Substitutions in a nanobody against an anti-anti-sigma factor

The target was an anti-anti-sigma regulatory factor from Legionellaceae.

Target sequence: MSISVKYFDNNILIKISGAFNTVTSLHAQPIFNELTEHIDRNIIIDLSKATRIDTSGIGALVFLFKRLRMAGYALELIGLHGQPLRKLKSLGLNQTMLIHPIV

Starting nanobody, numbered sequentially along the chain: QVQLQESGGGSVQAGGSLKLSCAASGRIEAVLAMGWFRQAPGQDREFVATINYFGSTEYADSVKGRFTISRDNAKNTGYLQMNSLKPEDTAVYYCAALVLLPSRARTIKYYWGQGTQVTVSS

Predicted starting complex, target first:
Amino acid sequence: MSISVKYFDNNILIKISGAFNTVTSLHAQPIFNELTEHIDRNIIIDLSKATRIDTSGIGALVFLFKRLRMAGYALELIGLHGQPLRKLKSLGLNQTMLIHPIV
Amino acid sequence: QVQLQESGGGSVQAGGSLKLSCAASGRIEAVLAMGWFRQAPGQDREFVATINYFGSTEYADSVKGRFTISRDNAKNTGYLQMNSLKPEDTAVYYCAALVLLPSRARTIKYYWGQGTQVTVSS
């Protein structure tokens, strides 16, 4: 699993590759904590190379979404397909978060 | 506002090569993802390849090993190198892009090119 970050003027782009599970959420936690300490941009998460997402990964996304929303910013997900897309849809989160499927 | 322009299509003999380009123009903060799709007469449009902002790629099984997608983030341009072309690759090739517009508002939009013809003769 890898995480890449790119800052733009009004957005932060994050790529998450591989499985987004309990183990990999621990690697993401310091990054997400830092991003939510001083919220001044929207966040876009590219999940095009994410192979699976479990409840820990979902929890991390919901945490980001709520913190951003309270600060007046948005979380958007791009590149969704396969299991991560099906999981988010099954939980109704595709109506809560802004989602841009790959196809 | 944002437009995608494909170029590089044409006719080649089987076994030949072509390189397609897709240039995004207009007010663009970033091209978050870029991809190629193709449609032969009488068939559904099919996925060919995509590349994200960080250079990660996906390919359709039918083109793996023969096609290579790449991009130049500074030029907002994507490329599809097509080698070992077969008659079955004959189609109109469409570029698609997910574009981040320069705005404080939430502004991520899909754009499509008009398509470029690729013809591979036996």

All structures and binding outcomes described here were computed, and none was measured.

The first trial changed nanobody Tyr53 to Gly and Phe54 to Tyr. These CDR2 rings lay together against target Lys6 and Leu13, with Tyr53 also reaching target Phe8 and Phe54 reaching target Ser4, Val5 and Lys15. Computed binding fell sharply, and no reliable complex emerged. Glycine probably left a hydrophobic patch uncovered, though the added hydroxyl next door may also have mattered.

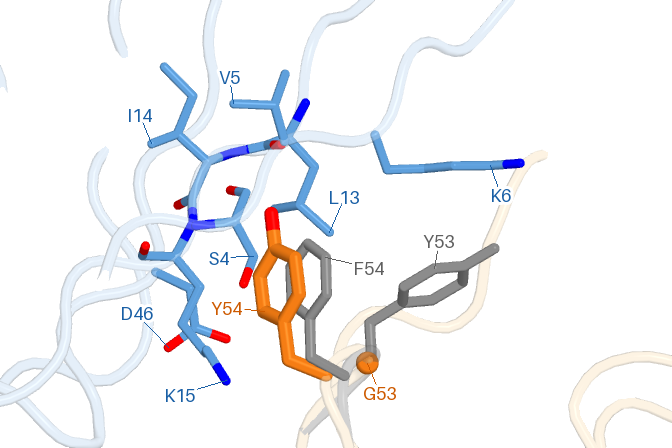
Tyr53 to Gly and Phe54 to Tyr, overlaid on the earlier pose near target Lys6, Leu13 and Lys15, with old side chains gray, new ones orange and target residues blue. Only one of the repeated predictions is pictured each time, with dashes for its possible hydrogen bonds; some don't hold up in repeat predictions, and the text doesn't count them.

The second trial, again on the starting design, changed Tyr53 to Arg and Ser56 to Tyr. The serine had hydrogen-bonded to target Lys15 and rested against target Lys49. This variant ranked far lower in the prediction and could not be placed with confidence. Arginine plausibly suited the site poorly, bringing positive charge toward target Lys6 in place of a flat ring.

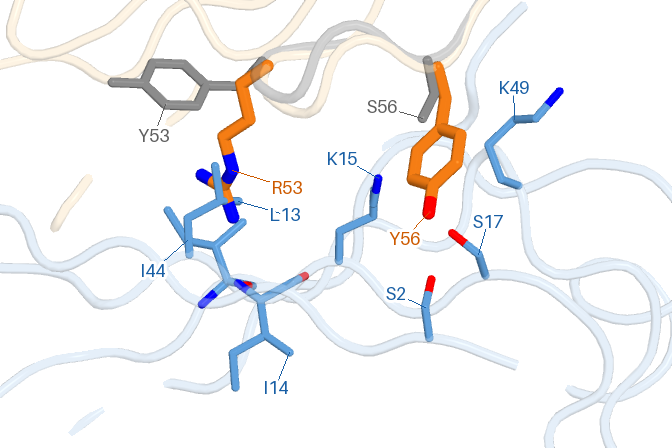
Tyr53 to Arg and Ser56 to Tyr, overlaid on the earlier pose near target Leu13, Lys15 and Lys49.

Next came Glu29 to Ser, Glu58 to His and Ile108 to Ala. Glu29 had touched target Phe8 and Asp9, Glu58 had formed a salt bridge with target Lys49, and Ile108 had nestled against target Ile44, Glu76 and His100. Computed binding went down, leaving the pose uncertain. Alanine may have been too short to fill the isoleucine's place, but the three effects could not be separated.

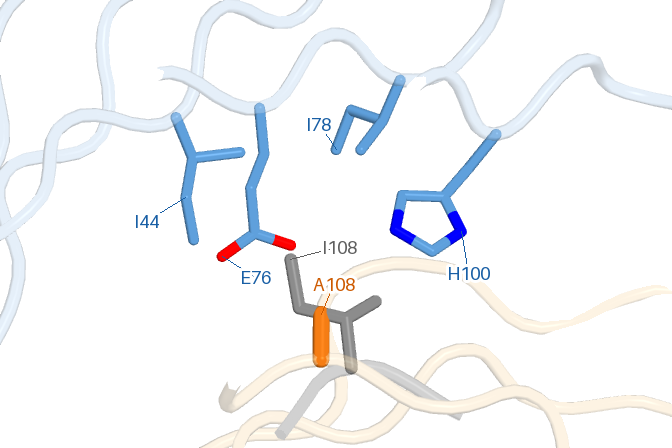
Ile108 to Ala beside target Ile44, Glu76 and His100.

The fourth trial paired Leu32 to Phe with Phe54 to Ile. Leu32, in CDR1, had sat on target Leu13, Ile44 and Ile78. The result was a large predicted loss, with no dependable binding mode. Both new residues were hydrophobic, which suggested that shape mattered as well as nonpolar character.

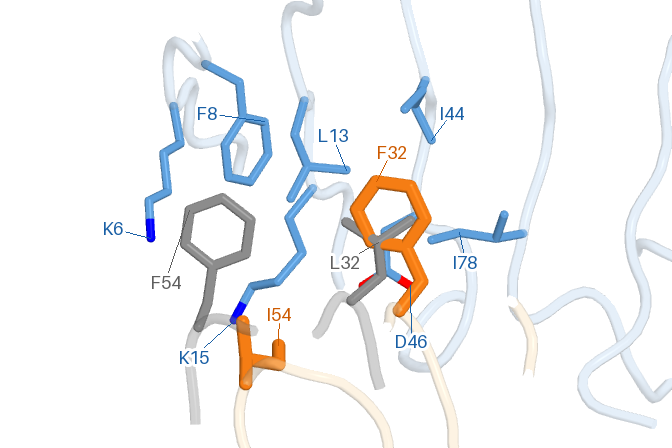
Leu32 to Phe and Phe54 to Ile near target Leu13, Lys15, Ile44 and Ile78.

In the fifth trial, Glu29 to Arg accompanied Tyr110 to Val. Glu29 had hydrogen-bonded to the backbone of target Asp9, close to that residue's own negative charge, while Tyr110 had leaned on target Pro101 and bonded to its backbone. Computed binding went up substantially, and this design became the current lead. Arg29 kept the contact with target Phe8 and formed a salt bridge with target Asp9, and Val110 met target Val103. Turning repulsion into attraction was the likeliest explanation, although the valine may have contributed.

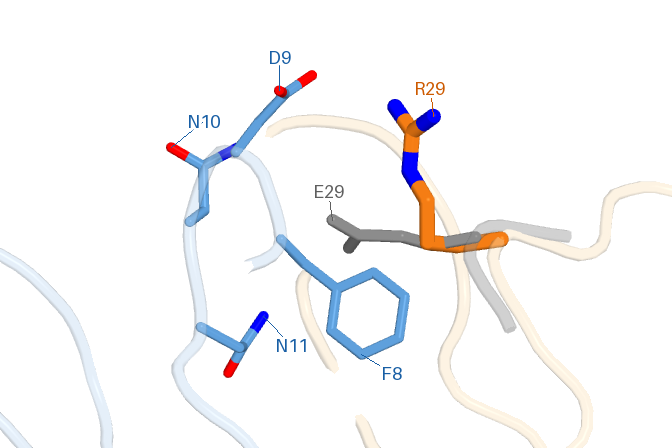
Glu29 to Arg beside target Phe8 and Asp9.

The sixth trial introduced Ala33 to Ile and Ile108 to Leu. Ala33 had only grazed target Val103, whereas Ile108 lay on target Ile44, Glu76 and His100. The pair came out behind the current lead in the prediction. Ile33 reached target Ile78 and Leu108 kept the same partners, but nanobody Thr50 and Val110 lost their contacts with target Val103. These shifts did not reveal which substitution was responsible.

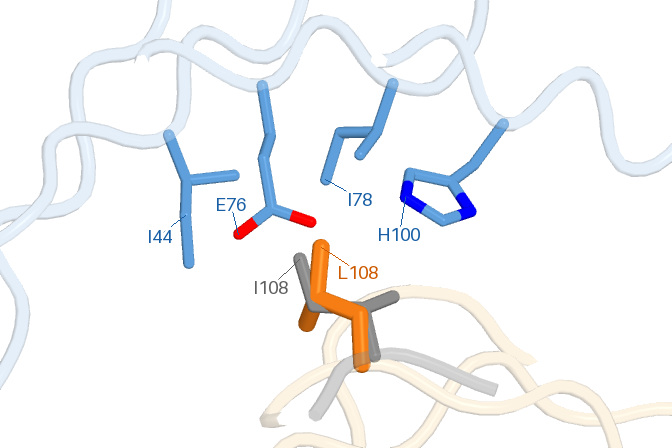
Ile108 to Leu beside target Ile44, Glu76 and His100.

Glu58 to Gln and Arg106 to Lys followed. Glu58 had been paired with target Lys49, and Arg106 had merely brushed target Asn11. Together they were predicted to diminish binding greatly. Gln58 exchanged the salt bridge for a hydrogen bond to the backbone of target Ser48, Lys106 made no lasting contact, and nanobody Thr50 lost its bond to target Val103. The contacts did not clearly account for so large a drop.

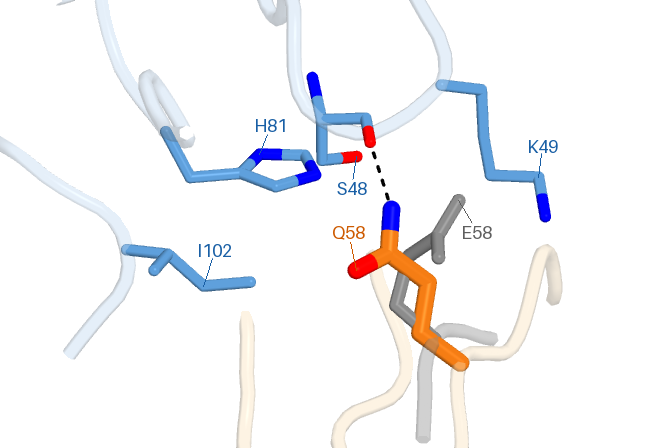
Glu58 to Gln beside target Ser48, Lys49 and Ile102.

The eighth trial changed Ser56 to Asp and Thr107 to Ser. Ser56 had hydrogen-bonded to target Lys15, and Thr107 had no regular partner. A predicted gain made this the current lead. Asp56 formed a salt bridge with target Lys15 and stayed against target Lys49, so its charge appeared well placed. CDR3 may have helped too, since Ser107 bonded to target Asn11 and the backbone of Leu101 to target Asn10.

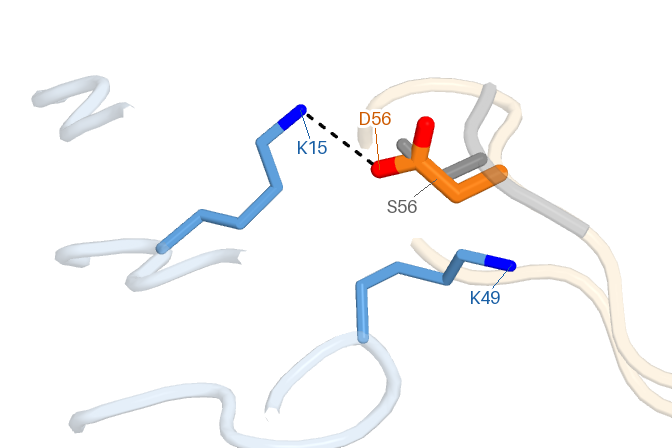
Ser56 to Asp beside target Lys15 and Lys49.

The ninth trial combined Gly35 to Gln, Phe54 to Met and Arg104 to Lys. Gly35 had scarcely reached target Val103, Phe54 had covered target Ser4, Lys6, Leu13 and Lys15, and Arg104 had hydrogen-bonded to target Asn42 and Tyr73. Computed binding dropped steeply, and the model settled on no trustworthy arrangement. Losing the ring was one possible cause, and crowding at the former glycine another.

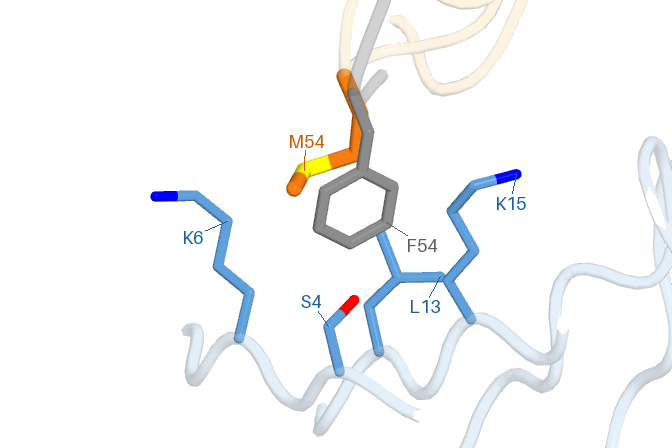
Phe54 to Met beside target Ser4, Lys6, Leu13 and Lys15.

The tenth trial brought Met34 to Phe and Asp56 to Gln. Met34 had been marginal to the interface, while Asp56 held the salt bridge to target Lys15. Computed binding was essentially unchanged, and the current lead stayed. Phe34 remained marginal, and Gln56 lay against both target lysines and hydrogen-bonded to target Ser17. The new bond may have offset the lost ion pair, implying that negative charge here was optional.

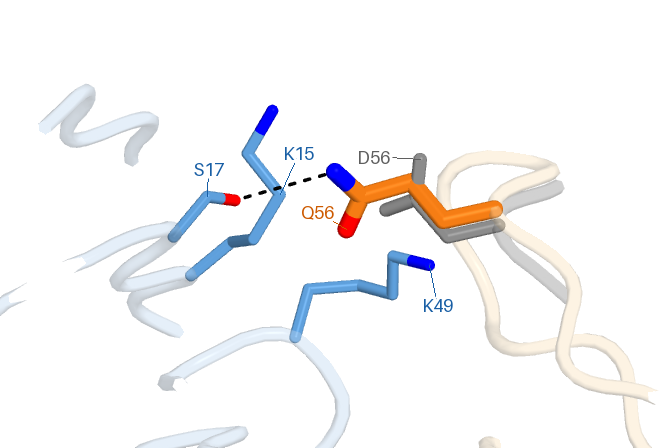
Asp56 to Gln beside target Lys15, Ser17 and Lys49.

Asn52 to Ser was then tried with Phe54 to Met. Asn52 had hydrogen-bonded to target Ser48, and Phe54 had occupied its patch around target Leu13. The design came out far behind in the prediction. Ser52 lost the bond, and Met54 no longer reached target Lys6. The serine was probably too short, and the flexible methionine a poor stand-in for a broad ring.

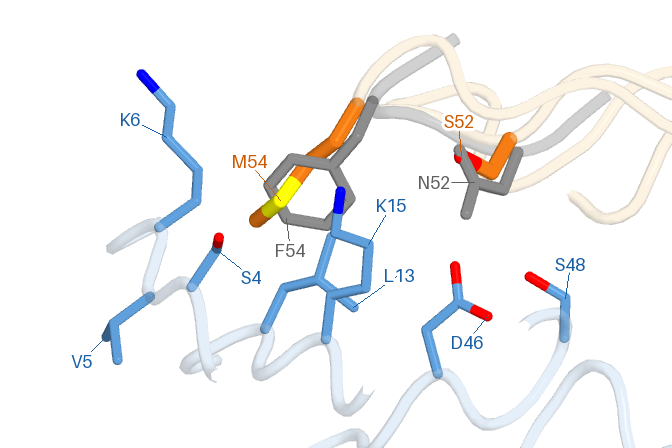
Asn52 to Ser and Phe54 to Met near target Lys6, Leu13 and Ser48.

The twelfth trial made three substitutions: Leu32 to Gln, Thr50 to Pro and Asn52 to Pro. Leu32 had contacted target Ile44 and Ile78, Thr50 target Ile102 and Val103, and Asn52 target Ser48. A heavy predicted loss followed, without a credible pose. Glutamine would have put a polar group on a nonpolar surface, and the prolines may have distorted CDR2.

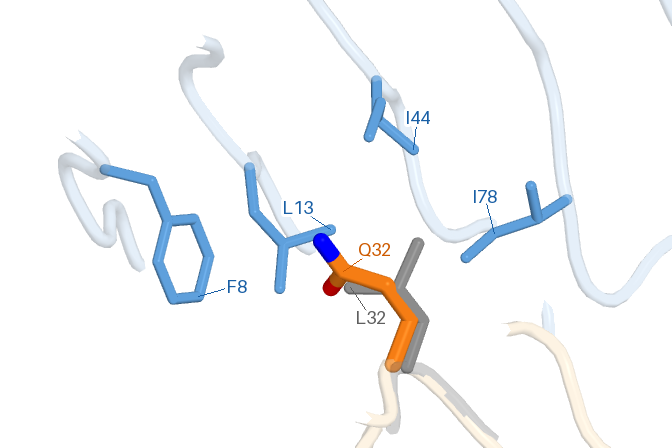
Leu32 to Gln, overlaid on the earlier pose near target Leu13, Ile44 and Ile78.

In the thirteenth trial, Tyr53 to Gln joined Arg104 to Tyr. Tyr53 had rested on target Lys6, Phe8 and Leu13, and Arg104 on target Tyr73. The variant ranked much lower in the prediction, its placement unresolved. Like glycine and arginine before it, glutamine offered no aromatic face at position 53, a plausible common cause, though each came with another substitution.

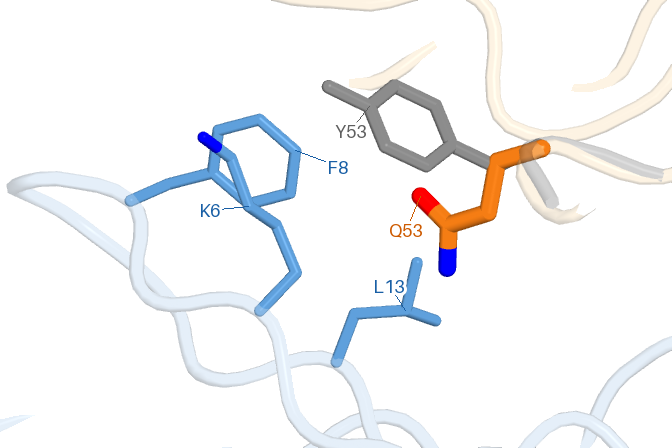
Tyr53 to Gln, overlaid on the earlier pose near target Lys6, Phe8 and Leu13.

The fourteenth trial changed Ala33 to Ile, Glu58 to Asn and Ser103 to Thr. Ala33 had no steady partner, Glu58 had touched target Lys49, His81 and Ile102, and the backbone of Ser103 had bonded to target Asn10. The set was predicted to boost binding and became the current lead. Ile33 met target Ile78, Asn58 hydrogen-bonded to target Lys49 and the backbone of target Ser48, and nanobody Asn52 gained a bond to target Asp46. These additions apparently outweighed the loss of CDR3 bonds to target Asn10 and Asn11. The salt bridge at position 58 was evidently dispensable, and the earlier setback with Ile33 may have come from Leu108.

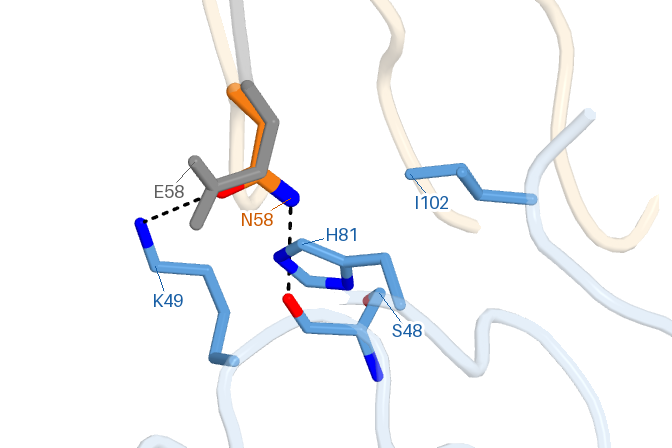
Glu58 to Asn beside target Ser48 and Lys49.

Arg29 to His and Ile33 to Tyr were tested next. Arg29 had engaged target Phe8 and Asp9, and Ile33 target Ile78. Computed binding went down markedly. His29 lost the salt bridge and hardly met the target. Tyr33 spread across target Ser48, Ile78, Gly79 and Ile102, while nanobody Asn58 lost its bond to target Ser48. Either the missing charge or the bulky ring could have been at fault.

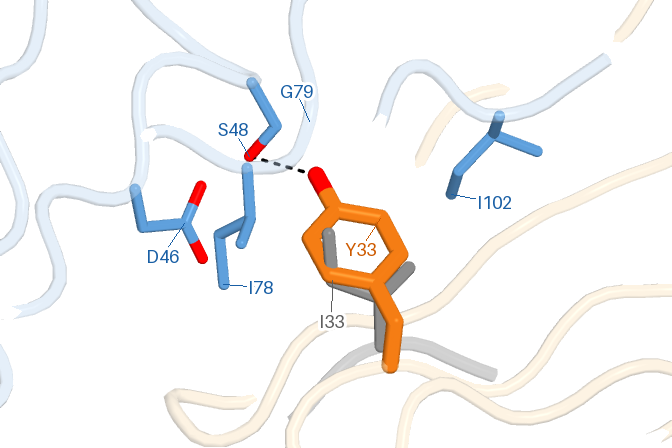
Ile33 to Tyr beside target Ser48, Ile78, Gly79 and Ile102.

The sixteenth trial changed Phe54 to Arg and Leu100 to Ile. Phe54 had lain among target Lys6, Leu13 and Lys15, and Leu100 against target Phe8, Asn11 and Ile44. The prediction put this pair far behind and gave no convincing complex. Arginine would have lost the ring's packing and probably been repelled by the lysines, while the isoleucine's share remained unknown.

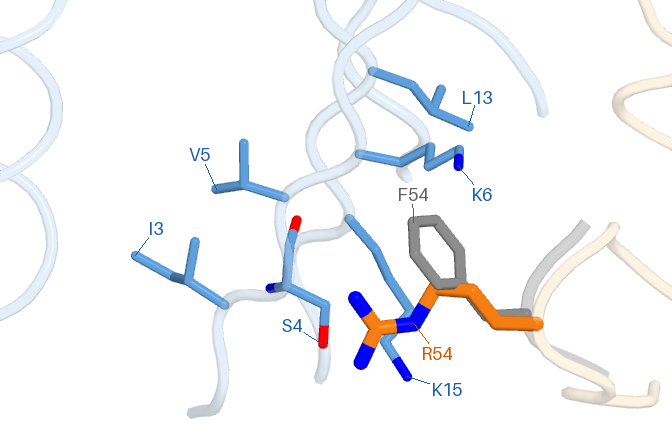
Phe54 to Arg, overlaid on the earlier pose near target Lys6, Leu13 and Lys15.

The seventeenth trial paired Ile33 to Tyr with Asp56 to Tyr. Ile33 had touched target Ile78, and Asp56 had paired with target Lys15. Again there was a large predicted loss. Tyr33 hydrogen-bonded to target Asp46 and Ser48 and Tyr56 to target Lys15, but the salt bridge vanished, as did both bonds from nanobody Asn58. Both designs carrying Tyr33 disturbed Asn58, suggesting that the ring's extra contacts came at CDR2's expense.

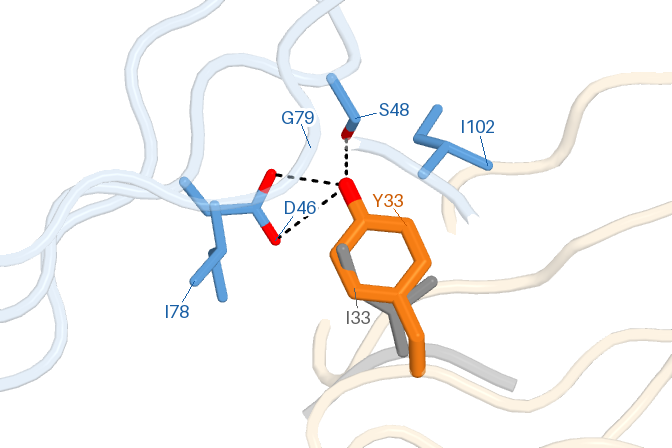
Ile33 to Tyr beside target Asp46, Ser48 and Ile78.

The best design overall was that of the fourteenth trial, which ranked far higher than the start and had a confidently predicted interface. It carried Arg29, Ile33, Asp56, Asn58, Thr103, Ser107 and Val110.

Final nanobody: QVQLQESGGGSVQAGGSLKLSCAASGRIRAVLIMGWFRQAPGQDREFVATINYFGDTNYADSVKGRFTISRDNAKNTGYLQMNSLKPEDTAVYYCAALVLLPTRARSIKVYWGQGTQVTVSS

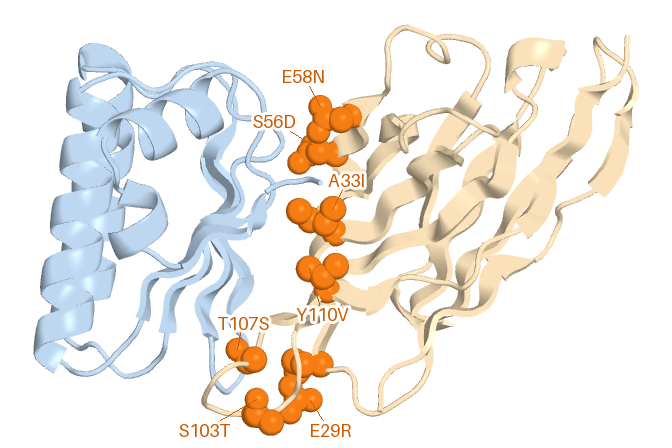
The final complex, with the target pale blue, the nanobody pale orange and side chains that differ from the start as orange spheres.

Taken together, the predictions favored close hydrophobic cover of the target's strands. Nanobody Tyr53 and Phe54 supplied rings over target Lys6 and Leu13, and every design replacing either fell far behind. Nanobody Leu32, Ile33, Leu98, Leu100 and Ile108 provided aliphatic packing around target Ile44 and Ile78. At the edges, the models favored arginine at nanobody position 29 opposite target Asp9, aspartate or glutamine at 56 beside target Lys15, and asparagines at 52 and 58 to bond with target Asp46, Ser48 and Lys49. They disfavored negative charge facing target Asp9, arginine in place of either ring, tyrosine at nanobody positions 33 or 56, and prolines in CDR2. Because every trial combined substitutions, these preferences remained inferences about predicted binding.